Nanobody design against a YCII-related domain protein

An arginine on a target helix is the landmark of this site, offering a positive charge and a long stem to pack against. The target is a YCII-related domain-containing protein from Bacteroidota, possibly one domain of it, and the binder is a nanobody. The structures and binding effects described here, however plausible, are computed rather than measured.

Target sequence: MRKLKLIWDFKGPDGKKTAEHHLIHLKEYVERKDFDFIASGVEAVSENHHLAFVAVEEANMIEVRDDLRPHRGQLWTKTD

Starting nanobody: QVQLVESGGGSVQAGGSLRLSCAASGYTSNILYYGWFRQAPGKEREGVAALDTKGGKTYYADSVKGRFTVSLDNAKNTVYLQMNSLKPEDTALYYCAASFFFVRDYESEEEYLYWGQGTQVTVSA

Folding the sequences together gives this model.
């Protein structure tokens, strides 16, 4: 079954802090749901661009997309 | 959740035209982007064109600008790729792709969630 990375982008000098705050909300959401989430986290794309993400099974993707309204989504792979 | 079926491929002489179609079915109201990709033998698949369904904005690779036009028929859930002034270098398997998300880089394959089986285009010199 395919897995998806749902992404929020935060640009600017406060991007890391904003992404970390958003991750707190993502983790609260994950705790409320009764289906498995693959992963969540924050990643630095560059000095002034951080992202927050959750990884979900494809079967749950539309529900999570509509609840959380990510900026973008892509196929999740096991590469770090 | 979405099925894409391409058609309209074939053989044509250089300078000719073809129109490819991509019929979408399933959760089509959730599609925010359509993309066209192509893969020539022995090469990596590359982005050719894309369309944002919300505003109708279109995007093209430099190699096809002015020759190819992407369009959408919402009533039929069908995306078209009109290919004019075809060159032998356009010979490839052409794929339709779709995403439920905003696509930041229309050429990036990982941003598209659903793919068709491809339709072959062959352009003779």
């Amino acid at each position: 079954m395919r897995k998806l990375k749902l992404i929020w982008d935060f640009k600017g000098p406060d991007g890391k802090k904003t992404a970390e705050h958003h991750l707190i909300h993502l983790k609260e959401y994950v705790e409320r749901k009764d289906f498995d989430f693959i992963a969540s986290g924050v990643e630095a794309v560059s000095e002034n661009h951080h992202l927050a993400f959750v990884a979900v099974e494809e079967a749950n993707m539309i529900e999570v997309r509509d609840d959380l309204r990510p900026h973008r989504g892509q196929l999740w792979t096991k590469t770090d | 959740q979405v099925q894409l079926v391409e058609s309209g491929g074939g053989s044509v002489q250089a300078g000719g035209s073809l129109r490819l179609s991509c019929a979408a079915s399933g959760y089509t109201s959730n599609i925010l982007y359509y993309g066209w990709f192509r893969q020539a033998p022995g090469k990596e698949r590359e982005g050719v064109a894309a369309l944002d369904t919300k505003g109708g904005k279109t995007y093209y690779a430099d190699s096809v600008k002015g020759r190819f036009t992407v369009s959408l028929d919402n009533a039929k859930n069908t995306v078209y790729l009109q290919m004019n002034s075809l060159k032998p270098e356009d010979t490839a398997l052409y794929y339709c792709a779709a995403s439920f998300f905003f696509v930041r880089d229309y050429e990036s394959e990982e941003e598209y969630l659903y793919w068709g089986q491809g339709t072959q285009v062959t352009v003779s010199a």

Numbering runs sequentially along each chain, not by an antibody scheme. The landmark, Arg65, shares its helix with Glu58, Met61 and Ile62, beside strands bearing Leu4, Leu6 and His71 to Leu75. The binder engages this surface through Asn30 in CDR1 and Phe100, Phe101, Arg104, Leu113 and Tyr114 in CDR3. All mutations are in the binder, and each mutant is compared with the working design, the best so far.

1. Here N30E, G55S and F102P together raise predicted binding. Glu30 keeps the backbone hydrogen bond to target Arg65, replaces a side-chain hydrogen bond with a salt bridge, and packs on Ile62. Ser55 in CDR2 makes no stable contact, and Pro102 only grazes the target. The charge pair is a plausible cause, though not isolated. All three are carried forward.

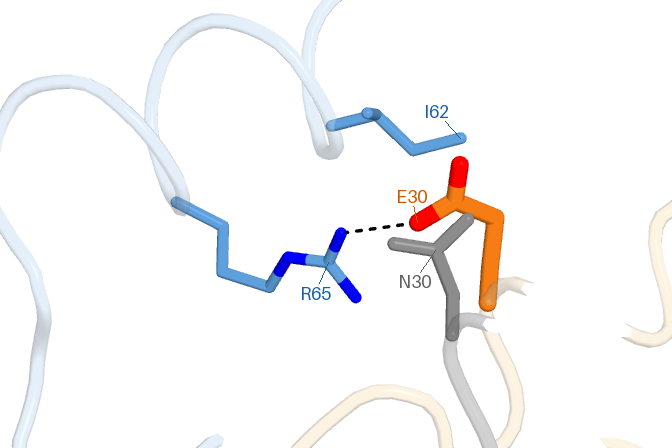
N30E beside target Ile62 and Arg65, with the old side chain gray, the new one orange and target residues blue. The close-ups each come from a single predicted structure, whose polar contacts are dashed; only those that persist from model to model count as bonds in the text.

2. The combination F100E, F101A, E111N and Y114R hurts predicted binding. Binder Phe101 spans target Leu6, Met61, Arg65, Pro70, Arg72 and Gly73, whereas alanine reaches only Gly73. Glu100 brings like charge near target Glu58, and Arg114 pairs with Glu58 but approaches Arg2. Asn111 remains peripheral. Lost packing and repulsion may both contribute, and the mutant is dropped.

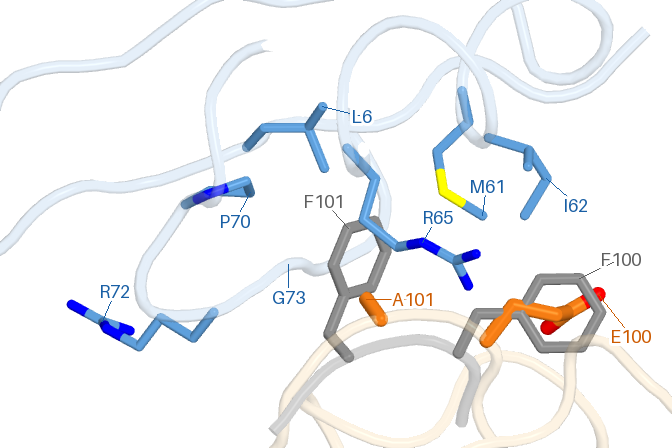
F101A and F100E with target Leu6, Met61, Ile62, Arg65 and Gly73.

3. For F101L with R104S, the computed result is a gain over the working design. Leu101 lets go of target Pro70 and Arg72 but holds Leu6, Met61, Arg65 and Gly73. Ser104 gives up a salt bridge to target Asp9, yet removes a positive charge near Lys11 and Arg72, and binder Pro102 and Glu111 now pack on Arg72. Better fit or less repulsion could explain this. Both mutations are kept.

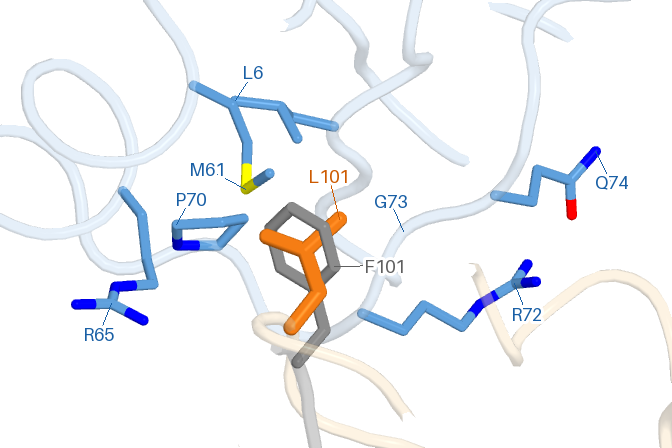
F101L among target Leu6, Met61, Arg65, Pro70, Arg72 and Gly73.

4. Relative to the working design, E111F is predicted to bind far worse. Binder Glu111 forms a salt bridge with target Arg72, while phenylalanine packs on Gly73 and Gln74 instead. New backbone hydrogen bonds form with target Gly73 and Leu75, but binder Leu101 loses Leu6 and Arg65. They apparently cannot repay the lost charge pair and packing, so Glu111 stays.

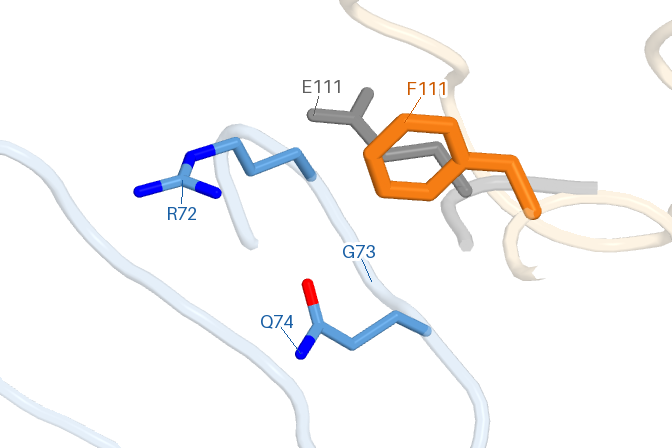
E111F beside target Arg72, Gly73 and Gln74.

5. With E30N, P102S, S104G and E111D, modelled affinity falls sharply. Asn30 trades the salt bridge to target Arg65 for a hydrogen bond, and Ser102 and Gly104 lose their packing on Arg72. Asp111 preserves the Arg72 salt bridge, but binder Leu101 slips off Leu6 and Met61. That bridge alone is evidently not enough, and none of the four is kept.

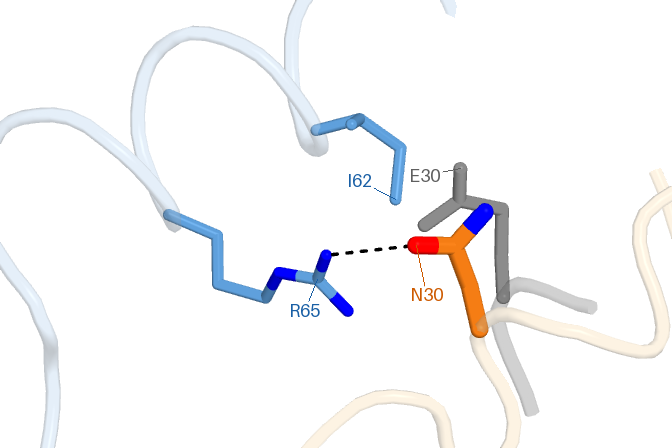
E30N beside target Ile62 and Arg65.

6. F100W makes the binder bind the target less well in the prediction. Tryptophan, like phenylalanine, packs on target Met61 and Ile62 and keeps the backbone hydrogen bond to Arg65. These contacts do not explain the loss, although the larger ring may fit less comfortably against the helix. The working design is unchanged.

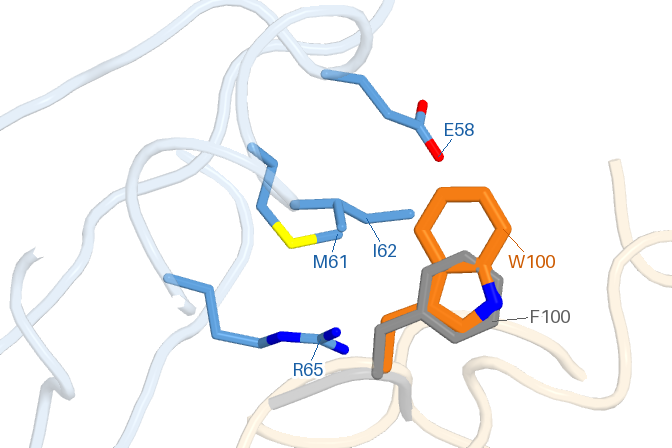
F100W with target Glu58, Met61, Ile62 and Arg65.

7. Here L101V greatly lowers predicted binding. Valine retains target Met61 and Gly73 but loses Leu6 and Arg65. It is one carbon shorter than leucine and branches next to the backbone, suggesting that this position needs reach as well as hydrophobicity. Leu101 is retained.

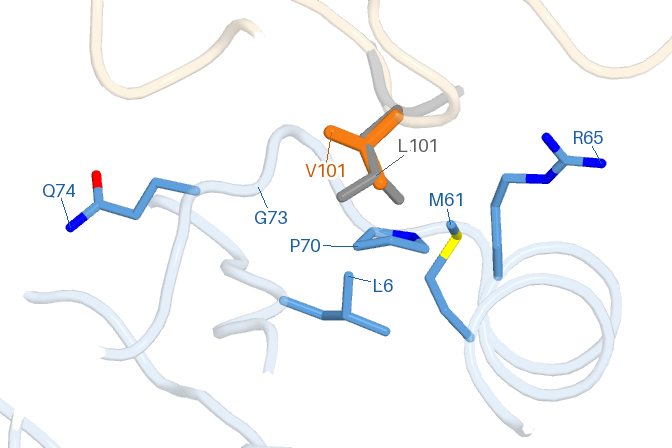
L101V among target Leu6, Met61, Arg65 and Gly73.

8. The F100L change helps computed binding. Leucine makes the same contacts with target Met61, Ile62 and Arg65, so the reason is not visible in them. Predictions now favor leucine over phenylalanine over tryptophan, consistent with a patch suited to a moderate aliphatic side chain. Leu100 joins the working design.

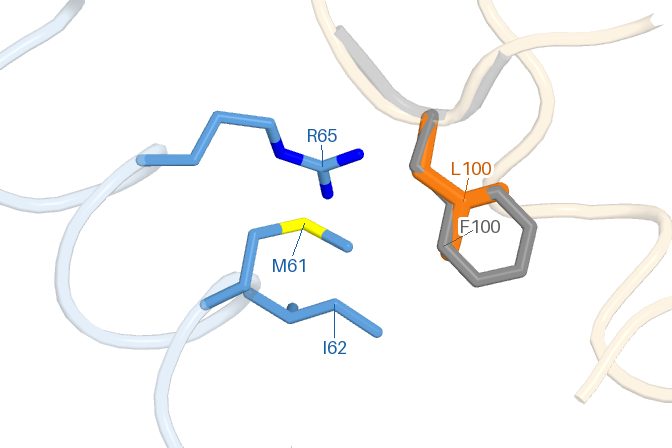
F100L against target Met61, Ile62 and Arg65.

9. For D52N, K54R and K57S, the predicted result is near parity with the working design. None of these CDR2 positions contacts the target consistently, before or after, which probably explains why altering their charges matters little. They are not adopted.

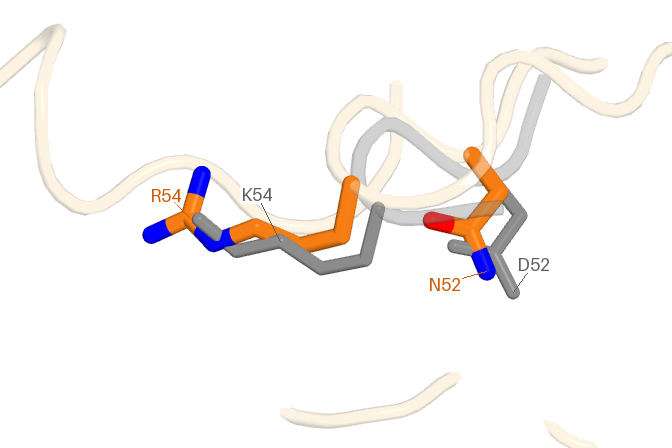
D52N and K54R, with no target residue close enough to draw.

10. The E30V, L100W and E111Y mutant is expected to bind far worse than the working design. It has no reliable pose, so its contacts cannot be read. The mutations remove the acids that pair with target Arg65 and Arg72 and introduce the tryptophan disfavored in mutant 6. Any of these could contribute, and all are discarded.

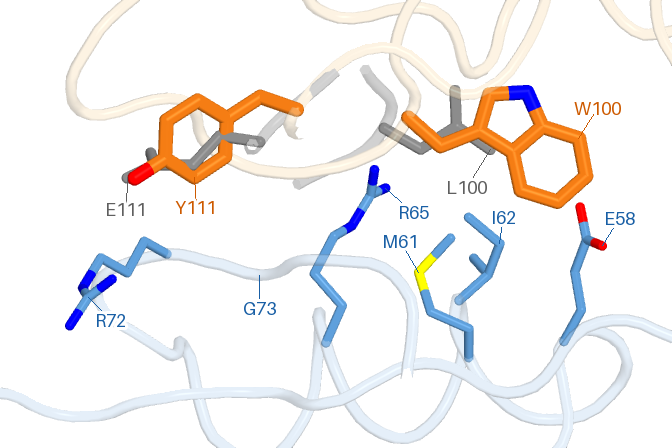
L100W and E111Y with target Met61, Ile62, Arg65, Arg72 and Gly73.

11. With L32N and P102A, predicted affinity falls. Asn32 loses a faint contact with target Arg65, and Ala102 only brushes His71 and Arg72, where proline packs. Neighboring binder Leu101 gains Arg72 but leaves Met61 and Gly73. Proline's rigid ring may help position the loop, though L32N could share the blame. Neither is kept.

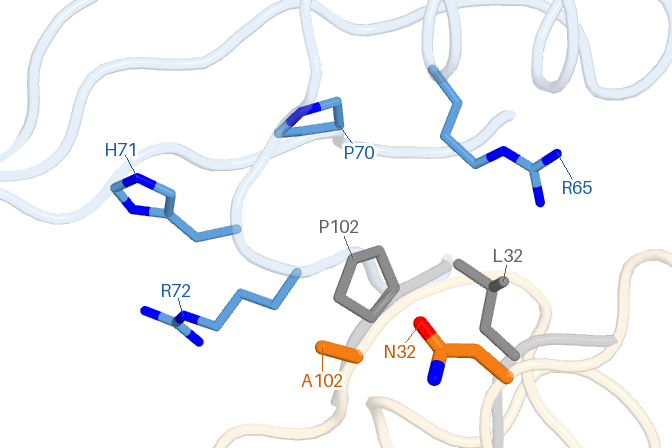
P102A and L32N with target Arg65, Pro70, His71 and Arg72.

12. S99T, V103L, D105S and Y106W together improve modelled binding. Leu103 just grazes target His71, and the other three make no lasting contact. Elsewhere, binder Leu113 gains packing on Met61 and Tyr114 on Glu58, while Ser104 loses its packing on Arg72 and Glu110 on Gln74. The benefit may be indirect, through the shape of CDR3. All four are carried forward.

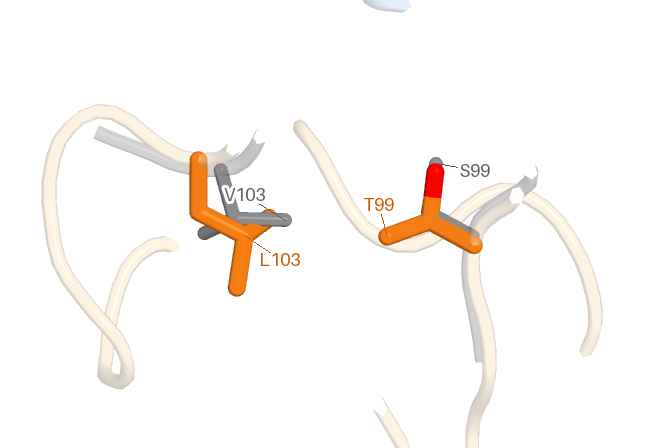
V103L and S99T, with no target residue near enough to show.

13. Here L101K, P102I and L103S lower predicted binding steeply. No dependable pose emerges. Lysine would put a positive charge where leucine packs on target Leu6, Met61 and Arg65, and isoleucine removes proline's backbone constraint. Both are plausible liabilities, and the working design stands.

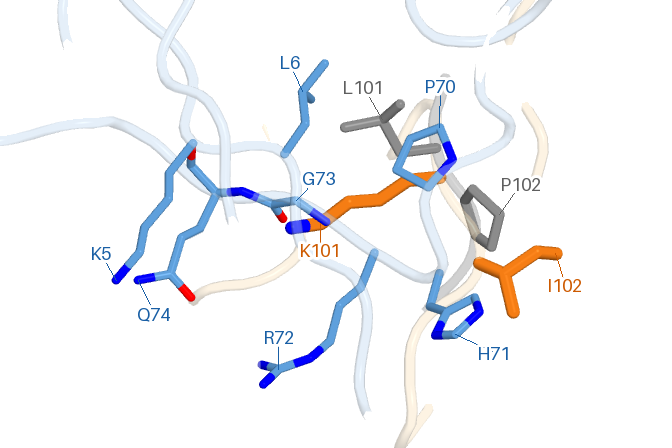
L101K and P102I laid onto the working design's pose, near target Leu6, His71, Arg72 and Gly73.

14. The K57S change is about neutral for predicted binding. Neither lysine nor serine holds a contact with the target, in agreement with mutant 9. Lys57 remains.

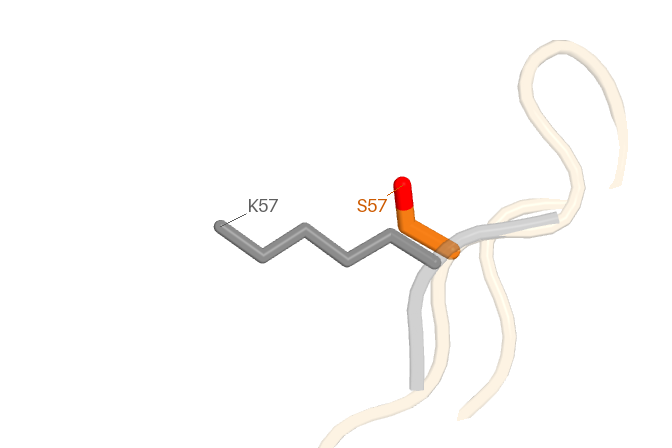
K57S, with no target residue within drawing range.

15. For P102A with L103G, the computed result is a large loss. Ala102 no longer packs on target His71, and Gly103 touches the target only lightly. Farther away, binder Glu30 loses its backbone hydrogen bond to Arg65, and Leu113 leaves Met61. Added loop flexibility might unsettle the wider interface. The pair is dropped.

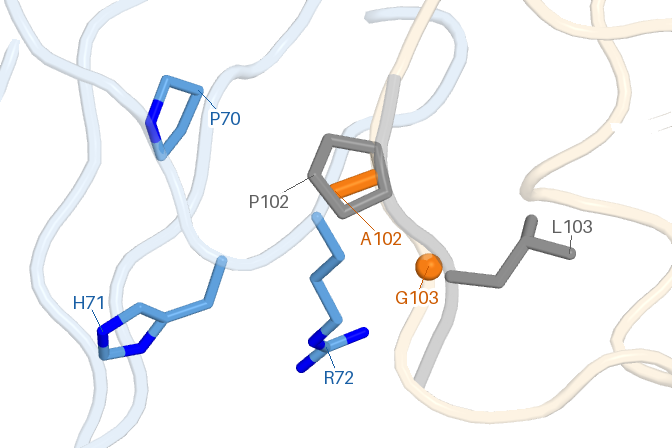
P102A and L103G beside target Pro70, His71 and Arg72.

16. The Y27V, L100P, S104F and L113I mutant is predicted to bind far worse than the working design. Ile113 adds packing on target Leu75 but loses the backbone hydrogen bond to Arg2. Pro100 keeps leucine's contacts, Phe104 packs on Arg72, and Val27 loses a faint touch on Ile62. Binder Gln1 also releases Glu58, and Glu30 leaves Ile62. No single cause can be assigned, and the mutant is set aside.

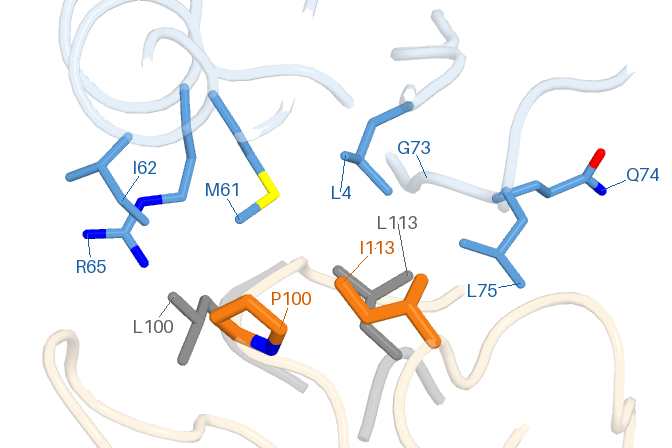
L113I and L100P with target Leu4, Met61, Ile62, Arg65, Gln74 and Leu75.

The best design is mutant 12, predicted to bind far better than the start, with a confidently modelled interface.

Final nanobody: QVQLVESGGGSVQAGGSLRLSCAASGYTSEILYYGWFRQAPGKEREGVAALDTKSGKTYYADSVKGRFTVSLDNAKNTVYLQMNSLKPEDTALYYCAATLLPLSSWESEEEYLYWGQGTQVTVSA

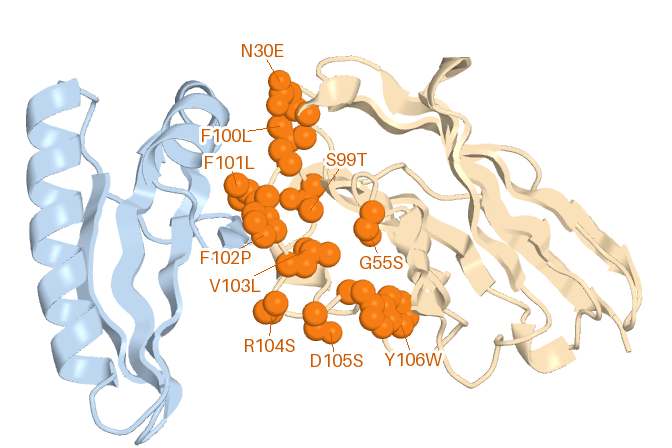
The final complex, target pale blue and binder pale orange, with side chains that differ from the start as orange spheres.

Against this target, the predictions favor a hydrophobic center flanked by acids. Binder Leu100 covers target Met61 and Ile62, and Leu101 reaches Leu6, Met61, Arg65 and Gly73. Binder Glu30 and Glu111 pair with target Arg65 and Arg72, with only Glu111 tested alone. Proline is favored at binder position 102, against His71, though always changed in company. Binder Leu113 packs on Leu4, Met61 and Gln74 and bonds to Arg2 through its backbone, while Tyr114 and Gln1 hydrogen-bond to Glu58.

Single mutations argue against large rings at binder position 100, a short side chain at 101 and an aromatic at 111. Combined mutations also caution against charge at 100 or 101 and a looser backbone at 102 and 103. The CDR2 positions tested show little sign of affecting predicted binding.